# Reshaping a nanobody against a Streptomyces thioredoxin family protein

Our target is a thioredoxin family protein from Streptomyces.

Target sequence: MTATADLLAVTDADFEKEVIASPIPVLVEFTASWCSPCRMMLPVLTQLAAERAGALKVLTMDVESNPRTQSDYSVLAMPTLIGFRNGEPITSLVGAVSGLRLREHFAGLL

Starting nanobody, numbered straight along the chain rather than by an antibody scheme: EVQLVESGGGLVQAGGSLRLSCVASGITVGLSLLAWYRQPPGNERDWVATIGAGRTMYADSVKGRFTVSRDNAKNTLYLQMNSLEPEDTATYYCWDIFEQIWGQGTLVTVSS

Here is the predicted structure of the unmutated complex.
Amino acid sequence: MTATADLLAVTDADFEKEVIASPIPVLVEFTASWCSPCRMMLPVLTQLAAERAGALKVLTMDVESNPRTQSDYSVLAMPTLIGFRNGEPITSLVGAVSGLRLREHFAGLL
Amino acid sequence: EVQLVESGGGLVQAGGSLRLSCVASGITVGLSLLAWYRQPPGNERDWVATIGAGRTMYADSVKGRFTVSRDNAKNTLYLQMNSLEPEDTATYYCWDIFEQIWGQGTLVTVSS
């Protein structure tokens, strides 16, 4: 079984720097340790991050340890994906999706 | 069904103030991720502000002049616009990010 590379994580402490102030678009997956669909998204998001390296950041945020940002964006279900550009939360998807659906929905970031 | 209905637009002199409302049904405003956008005539839709359960985020162009608030009892989102400039002329929309639903918009015209 091939190990999937980990995505970089973002926290309450560095969200402003890593997401809001990012010079390139950011896709954040809000996740939790109990979320099986979140784990299913990992290969899809890892592939996207590799394809768009330098043009898109793909980050994860664990809501169990980051309640401030979870509250700021009203994240109630996992996974929730939110796309950011220039501090603007542009669009979101709730739930696990195919790589095709993901790329179609977040085309404005790509 | 989810609906968002904006109101409160109109003609206002530069330097003036106006408050817009977005009445929601089918969602709970306090549990949603909602936004104000605006579309100037002949231009693309621009982000104004986003509000979740925590803090509100603002575009740089409106910081200090515009304030978003909500009234959970009325299930209504507000946009208070102060120190209006002609460049603020646009149709203003509320947007539910999770439901992917736009309101129909309300026109604000700021005259010099």

Every structure and every effect we discuss is computed, not measured.

## 1. G54R

In our first mutant, G54R, predicted binding to the target is greatly diminished. The binder's G54 sits in CDR2, where its backbone forms a hydrogen bond with the backbone of the target's S71. With arginine there, no dependable complex emerges, so we have no new contacts to read. Glycine takes up very little room and allows unusual backbone angles, and we can suspect that arginine disturbs this close approach. The starting design remains our reference, meaning the best design so far.

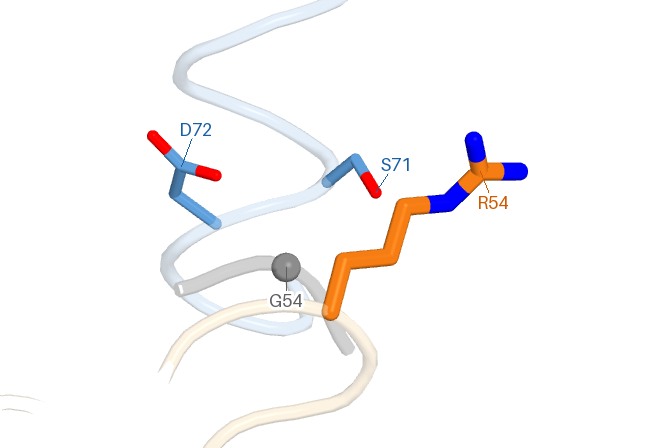
G54R beside target residues S71 and D72, with the old side chain in gray, the new one in orange and the target's residues in blue. Here and below, any dashes link polar atoms that lie close in one sampled model; the text counts only contacts that most of the models share.

## 2. L31E

After L31E, the expected affinity for the target is sharply reduced. The binder's L31, in CDR1, only grazes the target's S74 and L76, and glutamate does the same, so the contacts do not explain the loss. A negative charge may be unwelcome beside the nonpolar L76, or leucine may help shape its own loop. We keep leucine.

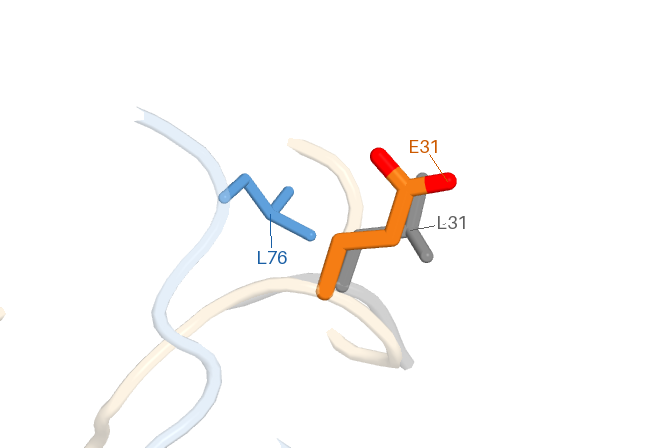
L31E, shown with the target's L76.

## 3. I97L

For I97L, the predicted change in binding is an increase. In the binder's CDR3, I97 rests against the target's T91 while its backbone hydrogen-bonds to S92. Leucine keeps that bond but leans on the target's P89 instead. The two side chains are equal in size and differ in where they branch, so the gain probably comes from a better fit of shape against this strand. This mutant becomes the reference.

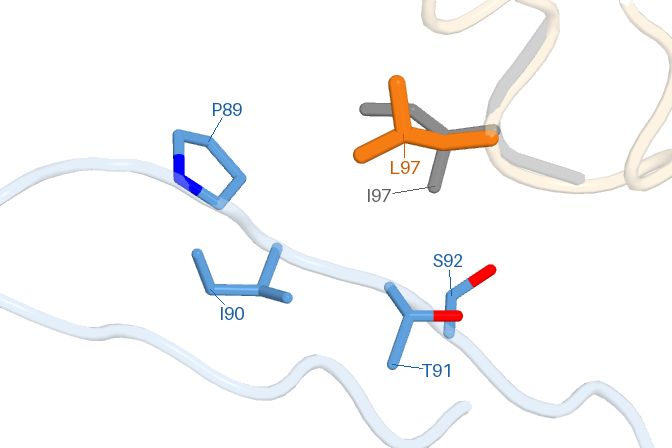
I97L alongside target residues P89, I90, T91 and S92.

## 4. A53R

Now we evaluate A53R, and the result is predicted to bind about as tightly as the reference. The binder's A53, in CDR2, uses its backbone to hydrogen-bond to the target's S74. Arginine retains this, adds a backbone-to-backbone bond with the target's S71, and lies against both serines. Notice that extra contacts need not bring a gain: the cost of pinning down a long, flexible side chain may cancel them. Alanine stays.

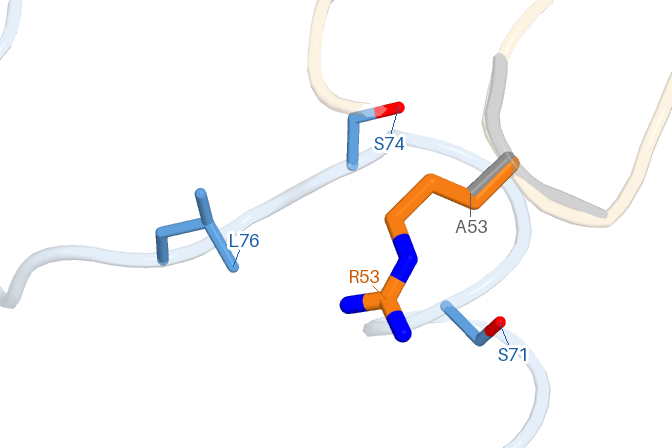
A53R with target residues S71, S74 and L76.

## 5. F98Y

If we introduce F98Y, we see much looser predicted binding. In the reference, F98 of CDR3 nestles among the target's S74, T80, S92 and V94. Tyrosine adds just a hydroxyl group, yet the nanobody can no longer be placed reliably on the target. A likely reading is that the ring fits snugly, leaving the hydroxyl without room or without a partner to make up for the water it loses. We keep phenylalanine.

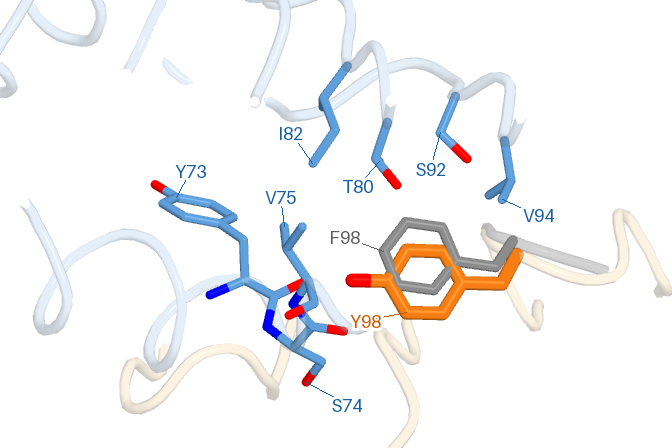
F98Y laid onto the earlier design's pose, among target residues including S74, T80, S92 and V94.

## 6. G54S

In mutant G54S, modelled binding to the target is essentially preserved. Serine maintains the backbone bond that this CDR2 glycine makes with the target's S71, and it adds a further hydrogen bond and some packing against the same residue. So the position does not strictly require glycine, although the added contacts bring no clear advantage. The reference keeps G54.

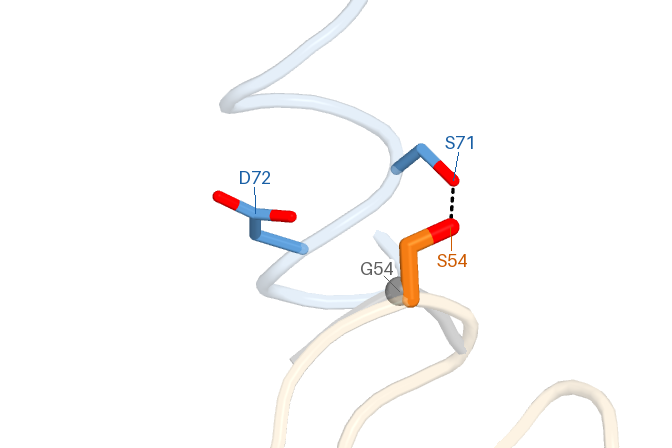
G54S next to the target's S71 and D72.

## 7. E99R

After E99R, the computed affinity is about unchanged. This replacement reverses a charge in the binder's CDR3, right beside F98, but neither glutamate nor arginine makes a lasting contact with the target. That is presumably why so drastic a chemical change matters so little. Belonging to a binding loop does not make a residue part of the interface. We leave E99 in place.

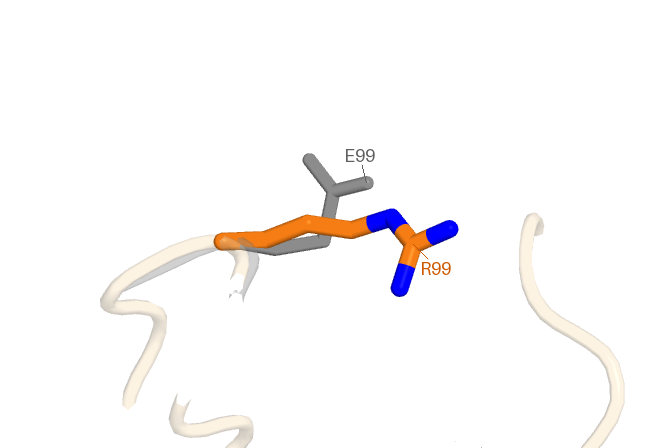
E99R, with no target residue near enough to be drawn.

## 8. G54R

For G54R, this time on the reference carrying L97, the predicted change in binding is a decrease. Here we do have contacts to compare. Arginine lies against the target's S71, but the backbone-to-backbone bond that glycine makes with it is gone. Since serine keeps that bond and is tolerated, we can infer that side-chain packing is a poor substitute for the close meeting of the two backbones. We discard the replacement.

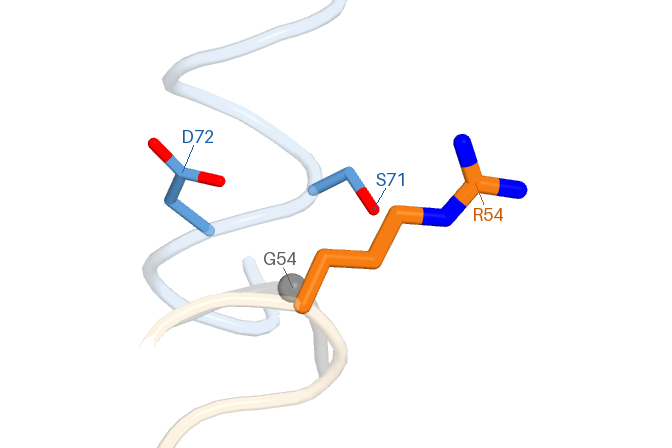
G54R with target residues S71 and D72.

## 9. L31I

We turn to L31I, which gives a nanobody expected to bind about as tightly as the reference. Where leucine only brushes the target's S74 and L76, isoleucine settles against L76. That is a reasonable pairing of nonpolar side chains, but it seems to contribute little. This CDR1 position accepts a change of branching far more readily than it accepts glutamate. The reference retains L31.

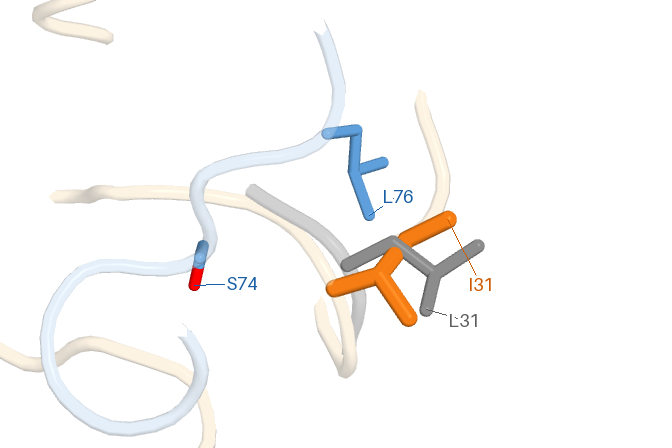
L31I near the target's S74 and L76.

## 10. L97W

If we make L97W, we see far looser binding in the prediction. The binder's L97 touches the target's P89 and holds a backbone hydrogen bond to S92, whereas the tryptophan mutant finds no convincing bound arrangement. Isoleucine fits here and leucine fits better, so the large, rigid indole probably exceeds the space available. Being hydrophobic is evidently not enough, and we keep leucine.

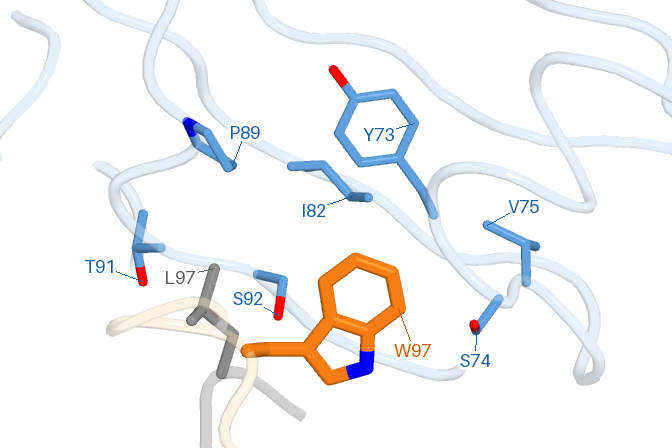
L97W among target residues including Y73, I82, P89, T91 and S92.

## 11. G54H

In mutant G54H, predicted target binding is strongly diminished. Histidine both touches the target's S71 and hydrogen-bonds to it, but the bond between the two backbones is lost. Now compare all the residues we have seen at this CDR2 position. Glycine and serine support that bond, while arginine and histidine do not. The simplest inference is that a bulky side chain pushes the loop out of position, whatever contacts it makes itself. Glycine stays.

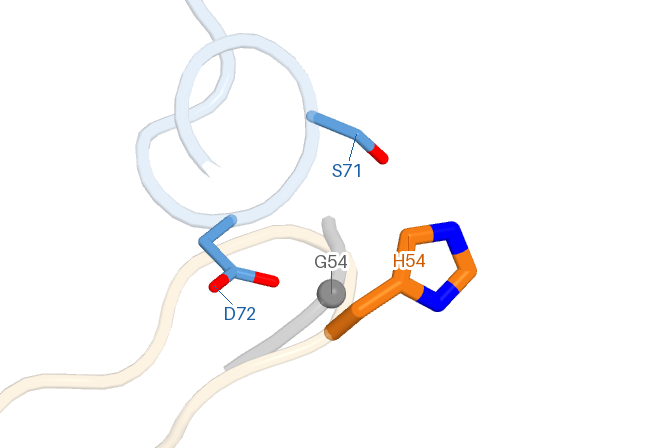
G54H beside the target's S71 and D72.

## 12. R55D

After R55D, the modelled affinity is greatly reduced. In the reference, R55 of CDR2 forms a salt bridge with the target's E16, lies against D72 and hydrogen-bonds to Y73. With aspartate, we get no trustworthy picture of the complex. We have put a short, negative side chain where a long, positive one faced two acidic residues, so repulsion and lost reach are both plausible causes. We keep arginine.

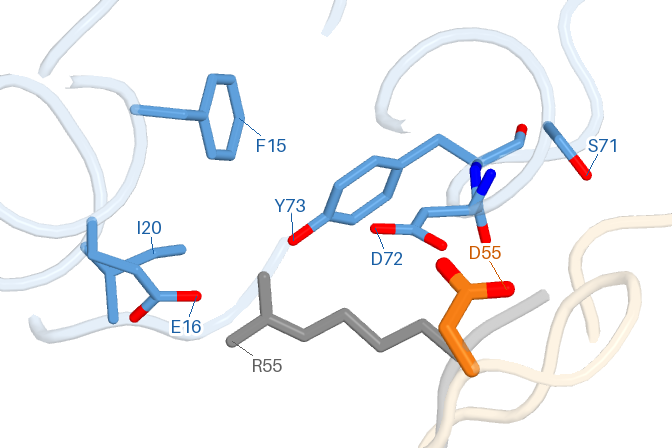
R55D laid onto the earlier design's pose, with target residues including E16, D72 and Y73.

## 13. L31V

For L31V, the expected change in binding is essentially none. Like isoleucine, valine rests on the target's L76, replacing leucine's glancing contact with S74 and L76. Three aliphatic residues therefore perform alike at this CDR1 position, while glutamate does much worse. That suggests that exact shape matters less here than staying nonpolar, or at least avoiding a negative charge. The reference does not change.

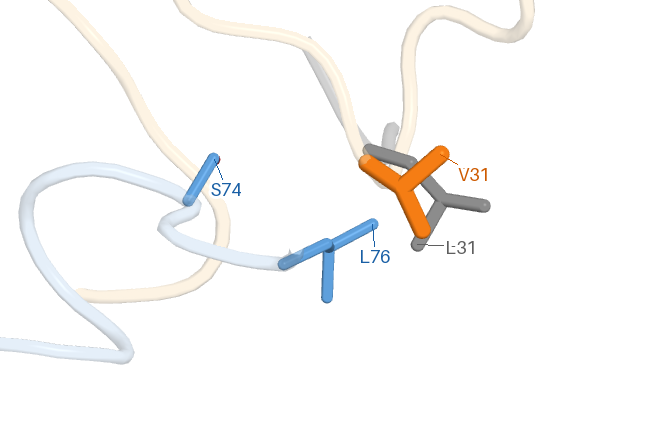
L31V with target residues S74 and L76.

## 14. L33Y

Next we evaluate L33Y, and it is predicted to be a much looser binder than the reference. The binder's L33, in CDR1, sits against the target's Y73, a helix residue also contacted by the binder's M57. We might imagine two tyrosines stacking, but the mutant has no well-defined position on the target. The larger ring may simply not fit the space that leucine occupies. We retain L33.

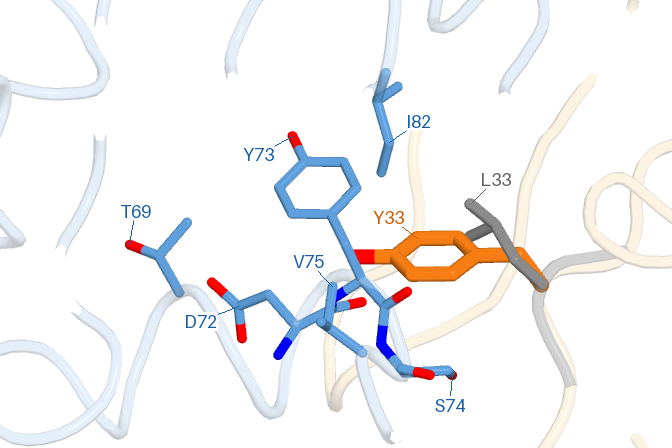
L33Y laid onto the earlier design's pose, with target residues including D72, Y73, S74 and I82.

## 15. L33N

If we introduce L33N, predicted binding becomes far looser. Leucine's contact with the target's Y73 gives way to a complex too uncertain to interpret. Asparagine is fairly close to leucine in size and branches at the same point, so excess bulk is an unlikely explanation. More probably, its polar amide is a poor partner for an aromatic surface that suits a hydrocarbon. Leucine stays.

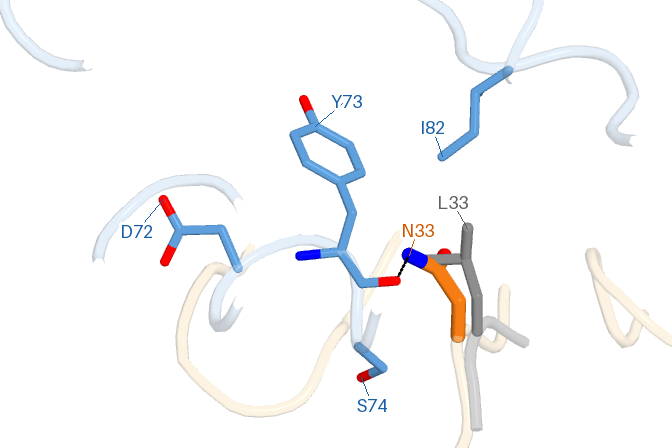
L33N near the target's D72, Y73, S74 and I82.

## 16. L33T

In mutant L33T, computed binding to the target is again severely diminished. No reliable placement emerges to tell us what becomes of the contact with the target's Y73. Threonine is shorter than leucine, branches next to the backbone and carries a hydroxyl. All three replacements at this position alter the shape and add a polar group, so we cannot fully separate those effects. We keep leucine, which seems to supply both the reach and the nonpolar surface.

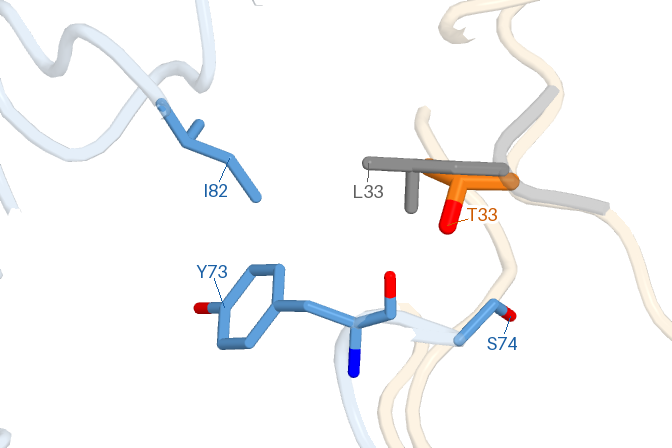
L33T laid onto the earlier design's pose, with the target's Y73, S74 and I82.

## 17. S32R

After S32R, the predicted affinity is markedly reduced, falling far below that of the reference. The binder's S32, in CDR1, hydrogen-bonds through its backbone to the target's S74. Arginine has the same backbone atoms to offer, yet it yields no credible complex. Its bulk or charge may shift the loop, perhaps disturbing the neighboring L33 too. Even a residue that contacts through its backbone can be sensitive to its side chain. We keep serine.

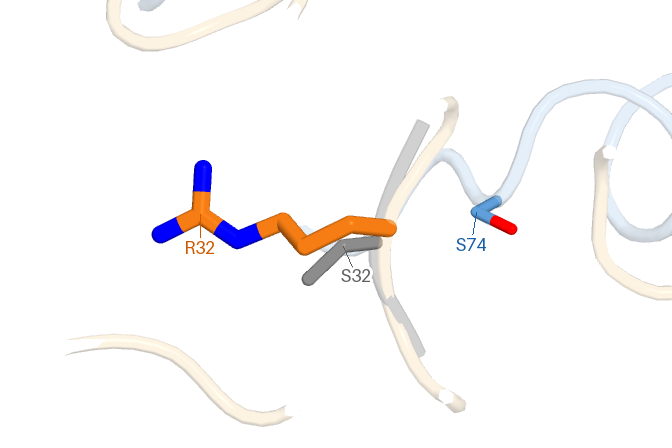
S32R beside the target's S74.

## 18. Q100H

For Q100H, the computed change in binding is an increase. In the reference, Q100 of CDR3 hydrogen-bonds to the target's T91 and to the backbone of S92, and it rests against the target's H105. Histidine gives up the T91 bond and keeps the other interactions, so the contacts alone do not explain the gain. Its flat, less flexible side chain may meet H105 more favorably or cost less to hold in place. We carry this replacement forward.

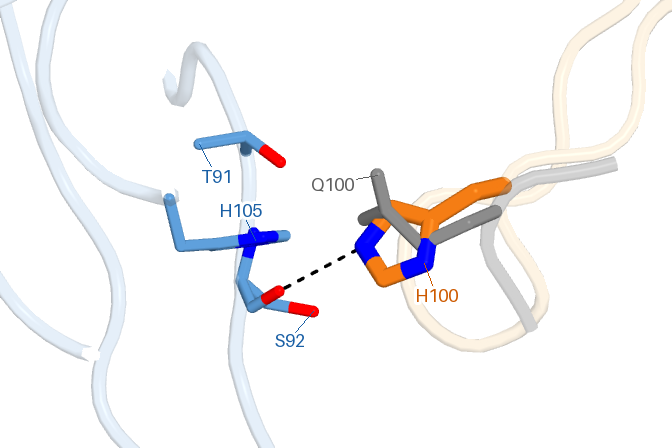
Q100H with target residues T91, S92 and H105.

## What this target wants from a binder

Our best design overall combines I97L and Q100H, and it is predicted to bind far better than the starting nanobody, with a confidently modelled interface.

Final sequence: EVQLVESGGGLVQAGGSLRLSCVASGITVGLSLLAWYRQPPGNERDWVATIGAGRTMYADSVKGRFTVSRDNAKNTLYLQMNSLEPEDTATYYCWDLFEHIWGQGTLVTVSS

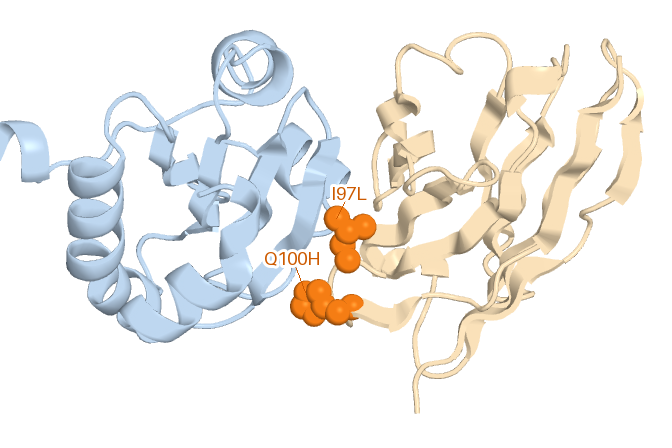
The whole final complex, with the target in pale blue, the binder in pale orange and the side chains changed by I97L and Q100H as orange spheres.

So what do the predictions favor? Both gains come in CDR3, along the target's strand from P89 to S92. They favor leucine at binder position 97 against P89, and histidine at 100 against the target's S92 and H105. Between them, position 98 does best with phenylalanine, meeting the target's S74, T80 and S92. The binder's Y37, W47, T50 and W95 also cover the target's stretch from G87 to T91, though we have not tested them.

Around the target's S71 to S74, the predictions favor leucine at binder position 33 against Y73, and small residues where the backbone makes the bond: serine at 32, and glycine or serine at 54. At 55 they strongly prefer arginine to aspartate near the target's acidic E16 and D72, although in the final complex only its packing against D72 persists.

There is some freedom, since binder position 31 accepts leucine, isoleucine or valine, and positions 53 and 99 accept arginine, all without predicted gain. What the predictions tell us to avoid is extra bulk at 32, 54 and 97, a hydroxyl on the ring at 98, polar replacements at 33, and negative charge at 31 or 55.